Engineer: The target is a plasmid pRiA4b ORF-3 family protein from Parasutterella sp., possibly just one domain: MSSKRKATSVSLNIKEKTNNPHLWGEKMVNEFDLELFGSKNPVIWRRFLISDDCTFMEFHYALQILFDWQNCHMFCFKPERNRGNWLIADKRYEEPIDRNDIIEDAREVKLKDIFSPSRKVFFYNYDYGDNWQVKIALLHRHRKAYKGVRMSCRDGFGKAPPEDCGGLRGFQNLKNFFAGEPMEDPGVDYRYWLGLRDYETWDPYEFSVLAVDSDLMRLNRLLVEEGLYAFQKNR

The starting binder is a nanobody, numbered sequentially rather than by an antibody scheme: QVQLQESGGGLVQAGGSLRLSCKASGIIFRPYMTTWYRQAPGKERELVALIFPNGNSYTVDSVKGRFTISRDNVQNTVYLEMNNLKPEDTAVYYCNAFSIKGLAFYWGQGTQVTVSS

Predicted complex (target, then binder):
């Protein structure tokens, strides 16, 4: 049982060597290591490239795809895993808990405004009840690798916790179910709960880079060409 | 073919109520995040209320306590109940559906709400 985390020799150089002098000015692409905090057996991680010009809202949508979540809970980005007074969130409905809280709008803040040589770590908190935390670690910055491509999954390991499974404890119970191990709550039928057909299996180590990257390319087209931000189209 | 059809708009006196409906064909609303937007003349389109696939909903401060979003999975319809209407609520109201899993989003054509004083 091998983890391909951090030391994985994933080839990054082919994409970074694109010779497209007609792309807009110099753009930087961040290479992130994304780790689901507290995950084990396996440690669940992703290797992800995303343009500096992307907003944190776009990053949120990408994270949903990377971790197979359904965008049905609140989220925020913060500089430390523990609660502080500075958040990047969707300001349309995220409210300060404390009068000293500073909430910046994920729809407006760009990755280049936050990540730098002096700030390489951030945290994504999704679903304040299940309390999923993803550690975002900047590994490297590259010149843009593909014409028009703003995000790409390069590698990953481990199947992410299903939506609403009950945090790390519920996820462990789910994994125990499929492994035939003792369950904390033995009354739950996770095959039924997940809607698995008889021939379908559930493997905690499974991750398809190709499938996820294909979905990220579709997301990018929605953001750029179909205008997911076109809430303000004049139609 | 996917279509979202808004209805229930019209002319109403200040203090009155309306219920907007957004009925979908070609998709089932349940796995979609559905949002009501509005656009007054000369203004940008603004979010009013949204409902997530899991049923959680939110409304913006300017309409909180007066507007309620809900979803009827049997009728495949999302509603916006609008109470205590004010002239500043006058706008074209639009329904939008978005699914991260389906990587798709759709707009309705809008329904006019006019609140007279």
């Amino acid at each position: 049982m091998s983890s391909k985390r951090k030391a994985t020799s994933v080839s990054l150089n082919i994409k970074e060597k694109t010779n497209n002098p007609h792309l807009w000015g110099e753009k930087m692409v961040n290479e992130f290591d994304l780790e689901l905090f507290g995950s084990k057996n396996p440690v669940i991680w992703r290797r992800f490239l995303i343009s500096d010009d992307c907003t944190f809202m776009e990053f949120h949508y990408a994270l949903q795809i990377l971790f197979d979540w359904q965008n049905c809970h609140m989220f925020c980005f913060k500089p430390e895993r523990n609660r502080g007074n500075w958040l990047i969130a969707d300001k349309r409905y995220e409210e300060p808990i404390d009068r000293n809280d500073i909430i910046e709008d994920a729809r407006e803040v760009k990755l280049k405004d936050i990540f730098s040589p002096s700030r390489k770590v951030f945290f994504y908190n999704y679903d304040y009840g299940d309390n999923w935390q993803v550690k975002i670690a900047l590994l490297h910055r590259h010149r843009k690798a593909y014409k028009g491509v703003r995000m790409s999954c390069r590698d990953g390991f481990g199947k992410a916790p299903p939506e609403d499974c009950g945090g790390l404890r519920g996820f462990q119970n789910l994994k125990n179910f499929f492994a035939g191990e003792p369950m904390e709550d033995p009354g739950v039928d996770y095959r039924y709960w997940l809607g698995l057909r008889d021939y379908e299996t559930w493997d905690p180590y499974e991750f398809s880079v190709l499938a996820v990257d294909s979905d990220l390319m579709r997301l990018n087209r929605l953001l750029v060409e179909e205008g997911l931000y076109a809430f303000q189209k004049n139609r | 073919q996917v279509q979202l059809q808004e209805s229930g708009g019209g002319l109403v006196q200040a203090g009155g109520s309306l219920r907007l409906s957004c009925k979908a064909s070609g998709i089932i609303f349940r796995p979609y995040m559905t949002t009501w937007y509005r656009q007054a003349p000369g203004k940008e389109r603004e979010l009013v209320a949204l409902i997530f696939p899991n049923g959680n909903s939110y409304t913006v401060d300017s309409v909180k306590g007066r507007f309620t979003i809900s979803r009827d999975n049997v009728q495949n319809t999302v509603y916006l109940e609008m109470n205590n209407l004010k002239p500043e609520d006058t706008a074209v109201y639009y329904c939008n559906a978005f699914s991260i899993k389906g990587l798709a989003f759709y707009w309705g054509q809008g329904t006019q709400v006019t609140v007279s004083s």

How does it sit?

Analyst: Every structure and binding effect here is a prediction, not a measurement. The binder's CDR3 lies against target helices carrying Tyr61, Ile65 and Leu222 and reaches the loop at Asp68. CDR2 meets the target's loop residues Cys72, Met74 and Tyr93, while framework Tyr37 touches the target's Phe231.

Engineer: That design is our template, the best so far. The first trial combines binder mutations Phe52 to Trp, Pro53 to Thr, Asn54 to Ser and Ile100 to Leu. Phe52, Pro53 and Asn54 touch the target's Cys72, and Ile100 meets its Tyr61, Ile65, Gln70 and Asn71. What does this do to binding?

Analyst: It greatly weakens predicted binding, and no reliable pose emerges. Disturbing CDR2 and CDR3 together may be too much, but no single mutation can be blamed. The template stays.

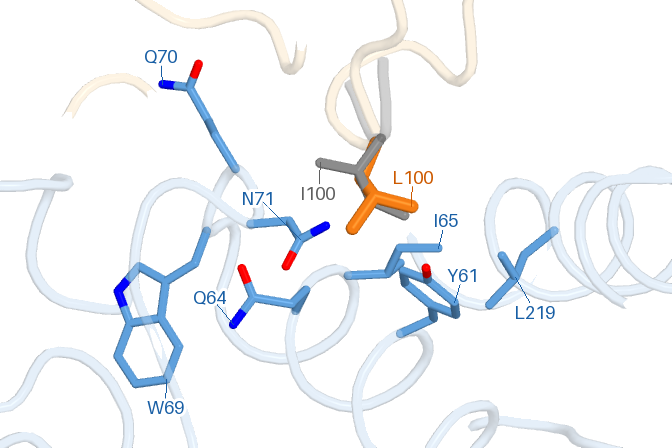
Ile100 to Leu near target Tyr61, Ile65 and Asn71, with the old side chain gray, the new one orange and target residues blue. Dashes in these pictures mark polar contacts in a single prediction; a bond that most other predictions lack is treated as absent in the text.

Engineer: Binder Lys101 forms a salt bridge with the target's Asp68 and rests against Gln70. Can you tell me whether Lys101 to His damages the interface?

Analyst: Yes, predicted binding suffers, so Lys stays. Histidine hydrogen-bonds to Gln70 but loses the salt bridge. Shorter and mostly uncharged, it is probably a poorer partner for aspartate.

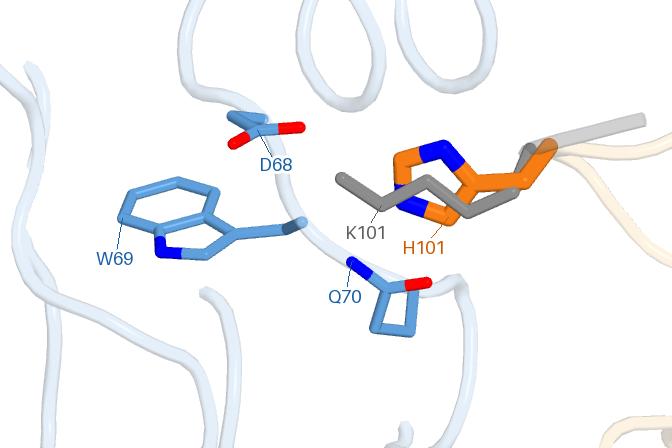
Lys101 to His beside target Asp68, Trp69 and Gln70.

Engineer: Binder Tyr58 lies against the target's Met74 and Tyr93. Suppose someone swaps Tyr58 to Phe. Is that an upgrade?

Analyst: No, more of a wash in the predictions, and Tyr stays. The ring keeps Tyr93 and trades Met74 for Arg92, suggesting that the hydroxyl adds little.

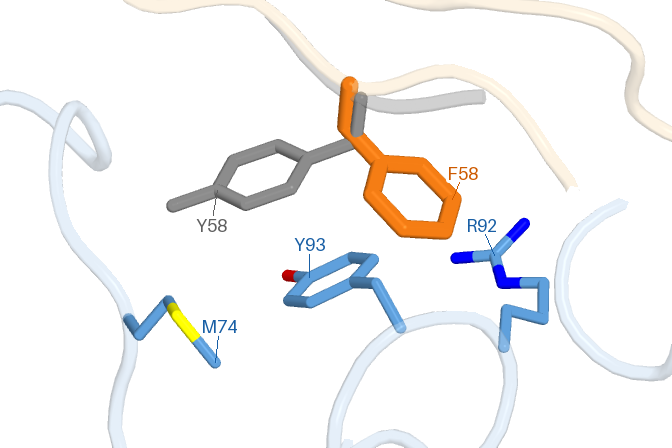
Tyr58 to Phe with target Met74, Arg92 and Tyr93.

Engineer: Binder Asn56 only grazes the target's Cys72. Predict the consequence of Asn56 to Gly for engagement.

Analyst: Probably no change, and the template stands. Glycine makes no lasting contact. Binder Tyr58 gains a hydrogen bond to the target's Tyr93 backbone while Asn54 loses its bond to the Cys72 backbone, which may even out.

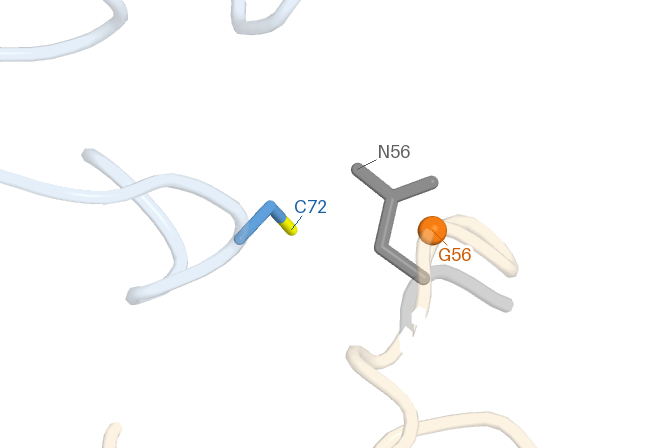
Asn56 to Gly near target Cys72.

Engineer: Binder Leu103 nestles among the target's Asp215, Arg218, Leu219 and Leu222. What is the expected affinity change for Leu103 to Arg?

Analyst: A large predicted decrease, with no dependable pose, so Leu stays. Although Asp215 is nearby, a long, charged side chain probably fits badly against the leucines and Arg218.

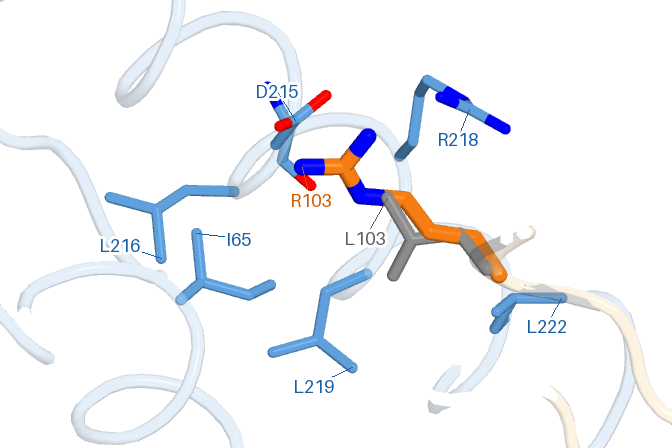
Leu103 to Arg, overlaid on the template's pose, with target Asp215, Arg218, Leu219 and Leu222.

Engineer: Now take Ile100 to Leu alone, where the binder meets the target's Tyr61, Ile65, Gln70 and Asn71. What does that do to binding?

Analyst: It weakens modelled binding, and Ile stays. Leucine keeps Tyr61 and Asn71 and reaches Gln64, but loses Ile65 and Gln70. Binder Tyr37, Lys101 and Leu103 also shed contacts. The two side chains are equal in size, so isoleucine's branching near the backbone probably fits better.

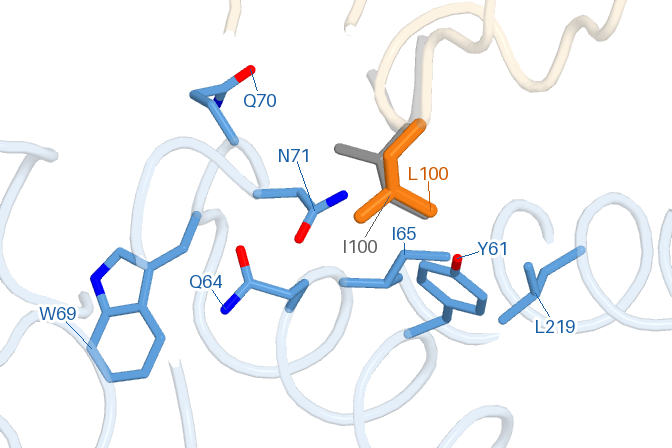
Ile100 to Leu among target Tyr61, Gln64, Ile65, Gln70 and Asn71.

Engineer: The next trial combines Leu50 to His, Pro53 to Leu, Phe98 to Leu and Gly102 to Arg. On the target, Leu50 touches Tyr93, Pro53 touches Cys72, Phe98 meets Tyr61 and Leu228, and Gly102 brushes Arg218. Does this damage the interface?

Analyst: Yes, predicted binding suffers badly, and the pose becomes uncertain. Lost hydrophobic packing or a new positive charge near Arg218 could contribute, but the effects cannot be separated. None is kept.

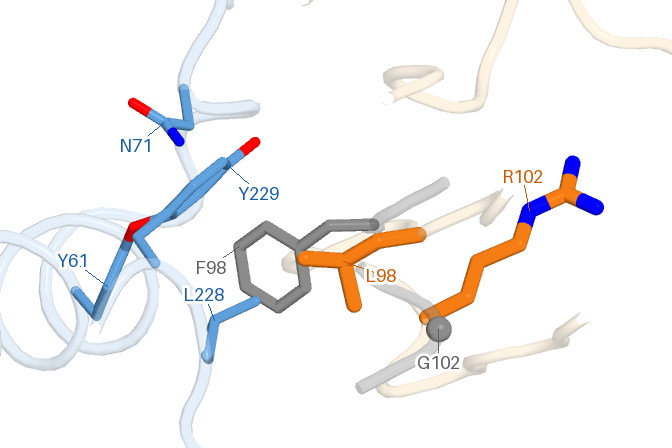
Phe98 to Leu and Gly102 to Arg, with target Tyr61, Asn71, Leu228 and Tyr229.

Engineer: Suppose someone swaps Leu103 to Gln, where the binder lies along the target's Asp215, Arg218, Leu219 and Leu222. Is that an upgrade?

Analyst: No, a predicted downgrade, so Leu remains. Glutamine keeps Arg218 and hydrogen-bonds to the Leu219 backbone, but gives up Asp215 and Leu222. Together with the arginine result, this suggests a preference for a nonpolar side chain.

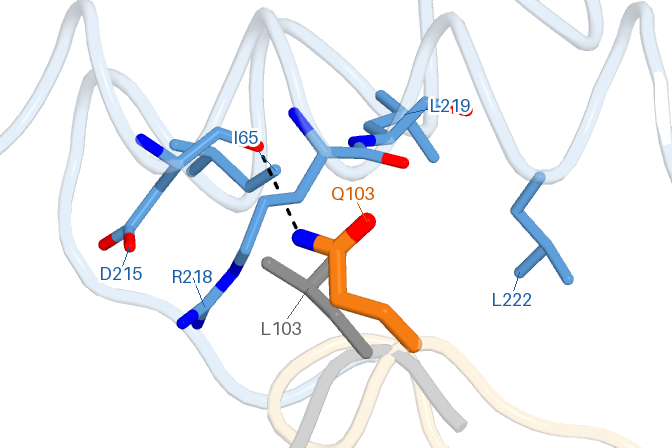
Leu103 to Gln with target Asp215, Arg218, Leu219 and Leu222.

Engineer: Consider Phe29 to Ser, Met33 to Asn, Phe52 to Met and Asn56 to Ser together. In CDR1, Phe29 has no stable contact and Met33 skims the target's Asn71. Phe52 rests on its Cys72, which Asn56 grazes. Predict the consequence for engagement.

Analyst: Probably stronger engagement, and this becomes the template. Met52 spans the target's Cys72, His73 and Tyr93, and Ser56 touches Tyr93. Ser29 and Asn33 engage no more than their predecessors. Binder Leu50 and Tyr58 pick up the target's Arg92, while Leu47 loses it and Asn54 loosens from Cys72. Flexible methionine may follow this surface better than a rigid ring, though the credit belongs to the whole set.

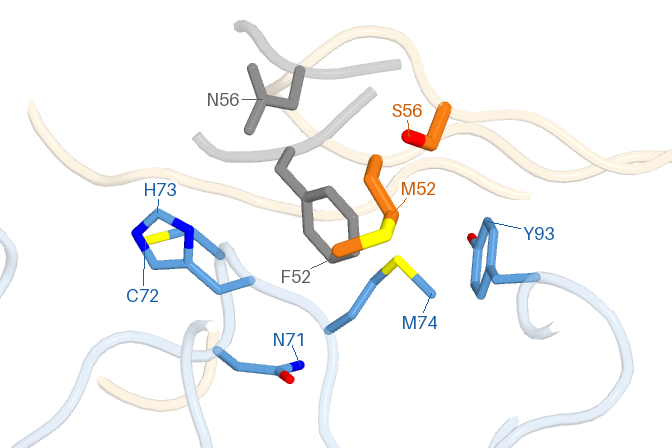
Phe52 to Met and Asn56 to Ser, with target Cys72, His73, Met74 and Tyr93.

Engineer: Binder Asn54 now only brushes the target's Cys72. What is the expected affinity change for Asn54 to Ser alone?

Analyst: A predicted increase, and the template takes it. Serine makes equally little contact, but binder Asn33 gains a hydrogen bond to the target's Asn71 backbone, and Phe98 reaches Leu222. The smaller side chain may let the binder settle differently. This mutation was also in the first trial, so a losing combination can hide a useful change.

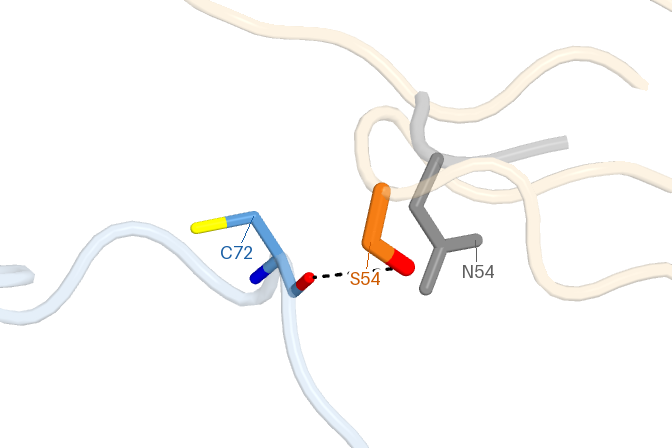
Asn54 to Ser near target Cys72.

Engineer: Binder Pro53 sits against the target's Cys72. What does Pro53 to Leu do to binding?

Analyst: It weakens predicted binding, so Pro stays. Leucine hardly reaches Cys72, and binder Phe105 loses the target's Phe231. Proline's ring may hold the CDR2 turn in a suitable shape.

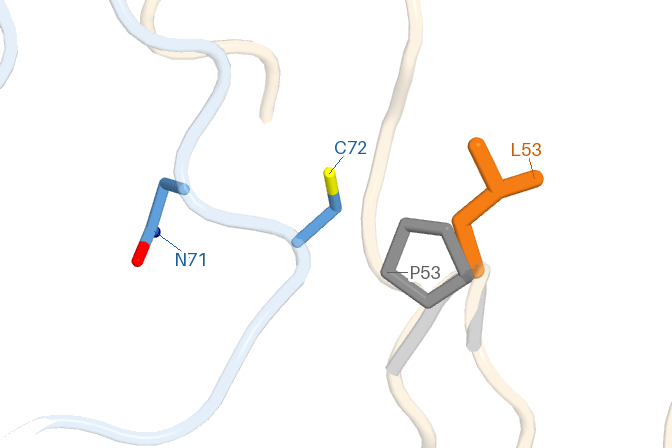
Pro53 to Leu beside target Asn71 and Cys72.

Engineer: Binder Met52 covers the target's Cys72, His73 and Tyr93. Can you tell me whether Met52 to Ala damages the interface?

Analyst: Yes, modelled binding suffers greatly, and Met stays. Alanine retains only Tyr93, and binder Asn33 loses its hydrogen bond to Asn71. A methyl group is probably too short to fill this space.

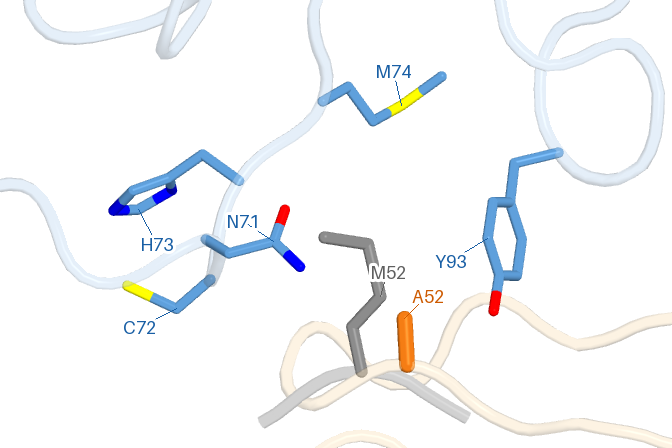
Met52 to Ala with target Asn71, Cys72, His73 and Tyr93.

Engineer: Binder Tyr32, in CDR1, has no persistent contact with the target. Suppose someone swaps Tyr32 to Leu. Is that an upgrade?

Analyst: Yes, a predicted upgrade, and it joins the template. Leucine makes no steady contact either. However, binder Arg30 now hydrogen-bonds to the target's Gln70 and the Glu163 backbone, while Pro31 leaves Gln70. The benefit is probably indirect, through a reshaped CDR1.

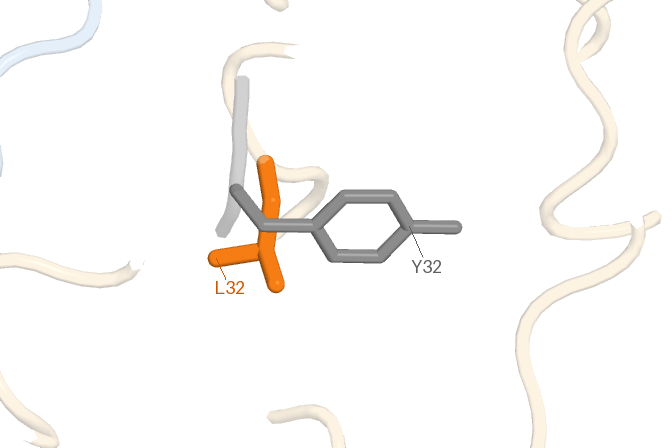
Tyr32 to Leu, with no target residue near enough to be drawn.

Engineer: Binder Leu50 presses against the target's Arg92 and Tyr93. Predict the consequence of Leu50 to Phe for engagement.

Analyst: Probably much weaker engagement, so Leu stays. Phenylalanine keeps Tyr93 but loses Arg92. Its broad, rigid ring may fit poorly, although that lost contact hardly explains so large a drop.

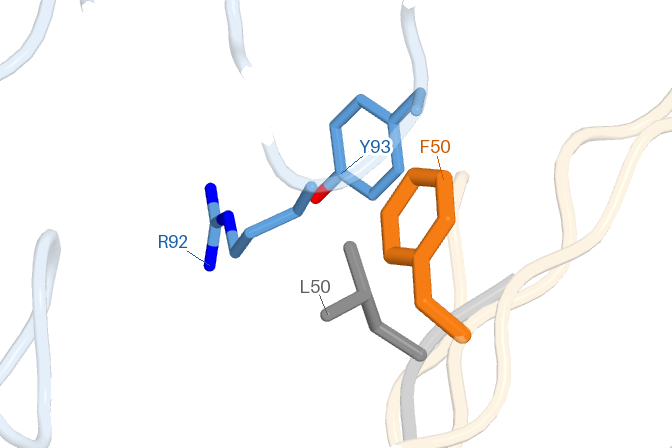
Leu50 to Phe beside target Arg92 and Tyr93.

Engineer: Which design is best overall?

Analyst: The one carrying Phe29 to Ser, Tyr32 to Leu, Met33 to Asn, Phe52 to Met, Asn54 to Ser and Asn56 to Ser. It is predicted to bind far better than the start, with a confidently modelled interface: QVQLQESGGGLVQAGGSLRLSCKASGIISRPLNTTWYRQAPGKERELVALIMPSGSSYTVDSVKGRFTISRDNVQNTVYLEMNNLKPEDTAVYYCNAFSIKGLAFYWGQGTQVTVSS

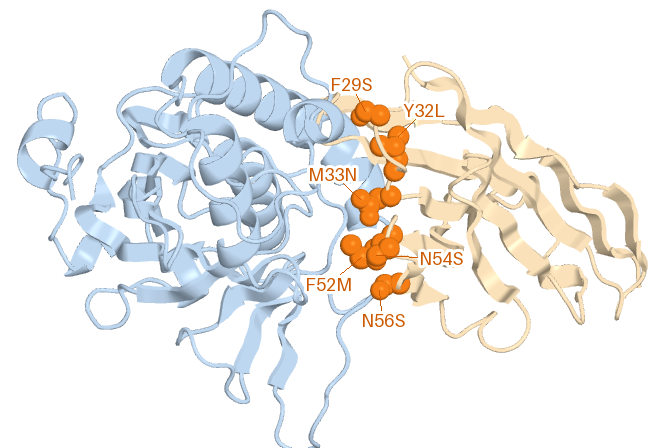
The final complex, with the target pale blue, the binder pale orange and side chains that differ from the start as orange spheres.

Engineer: What does this target want from a binder?

Analyst: The predictions favor a largely hydrophobic CDR3 against the target's helices, with Ile100 on Tyr61 and Ile65, and Leu103 on Arg218 and Leu219. Binder Phe98 and Phe105 cover Leu222 and Phe231, though neither is tested alone. Positive Lys101 suits the target's Asp68.

In CDR2 they favor Leu50 against the target's Arg92 and Tyr93, a long, flexible Met52 across His73, Met74 and Tyr93, Pro53 at Cys72, and a small Ser54. Position 58 accepts Tyr or Phe. In CDR1, Leu32 seems to help Arg30 reach the target's Gln70, Glu163 and Asp164, the last through a salt bridge, while Asn33 bonds to the Asn71 backbone.

They disfavor polar or charged side chains at binder position 103, His at 101, Phe at 50, Ala at 52, and Leu at 53 or 100.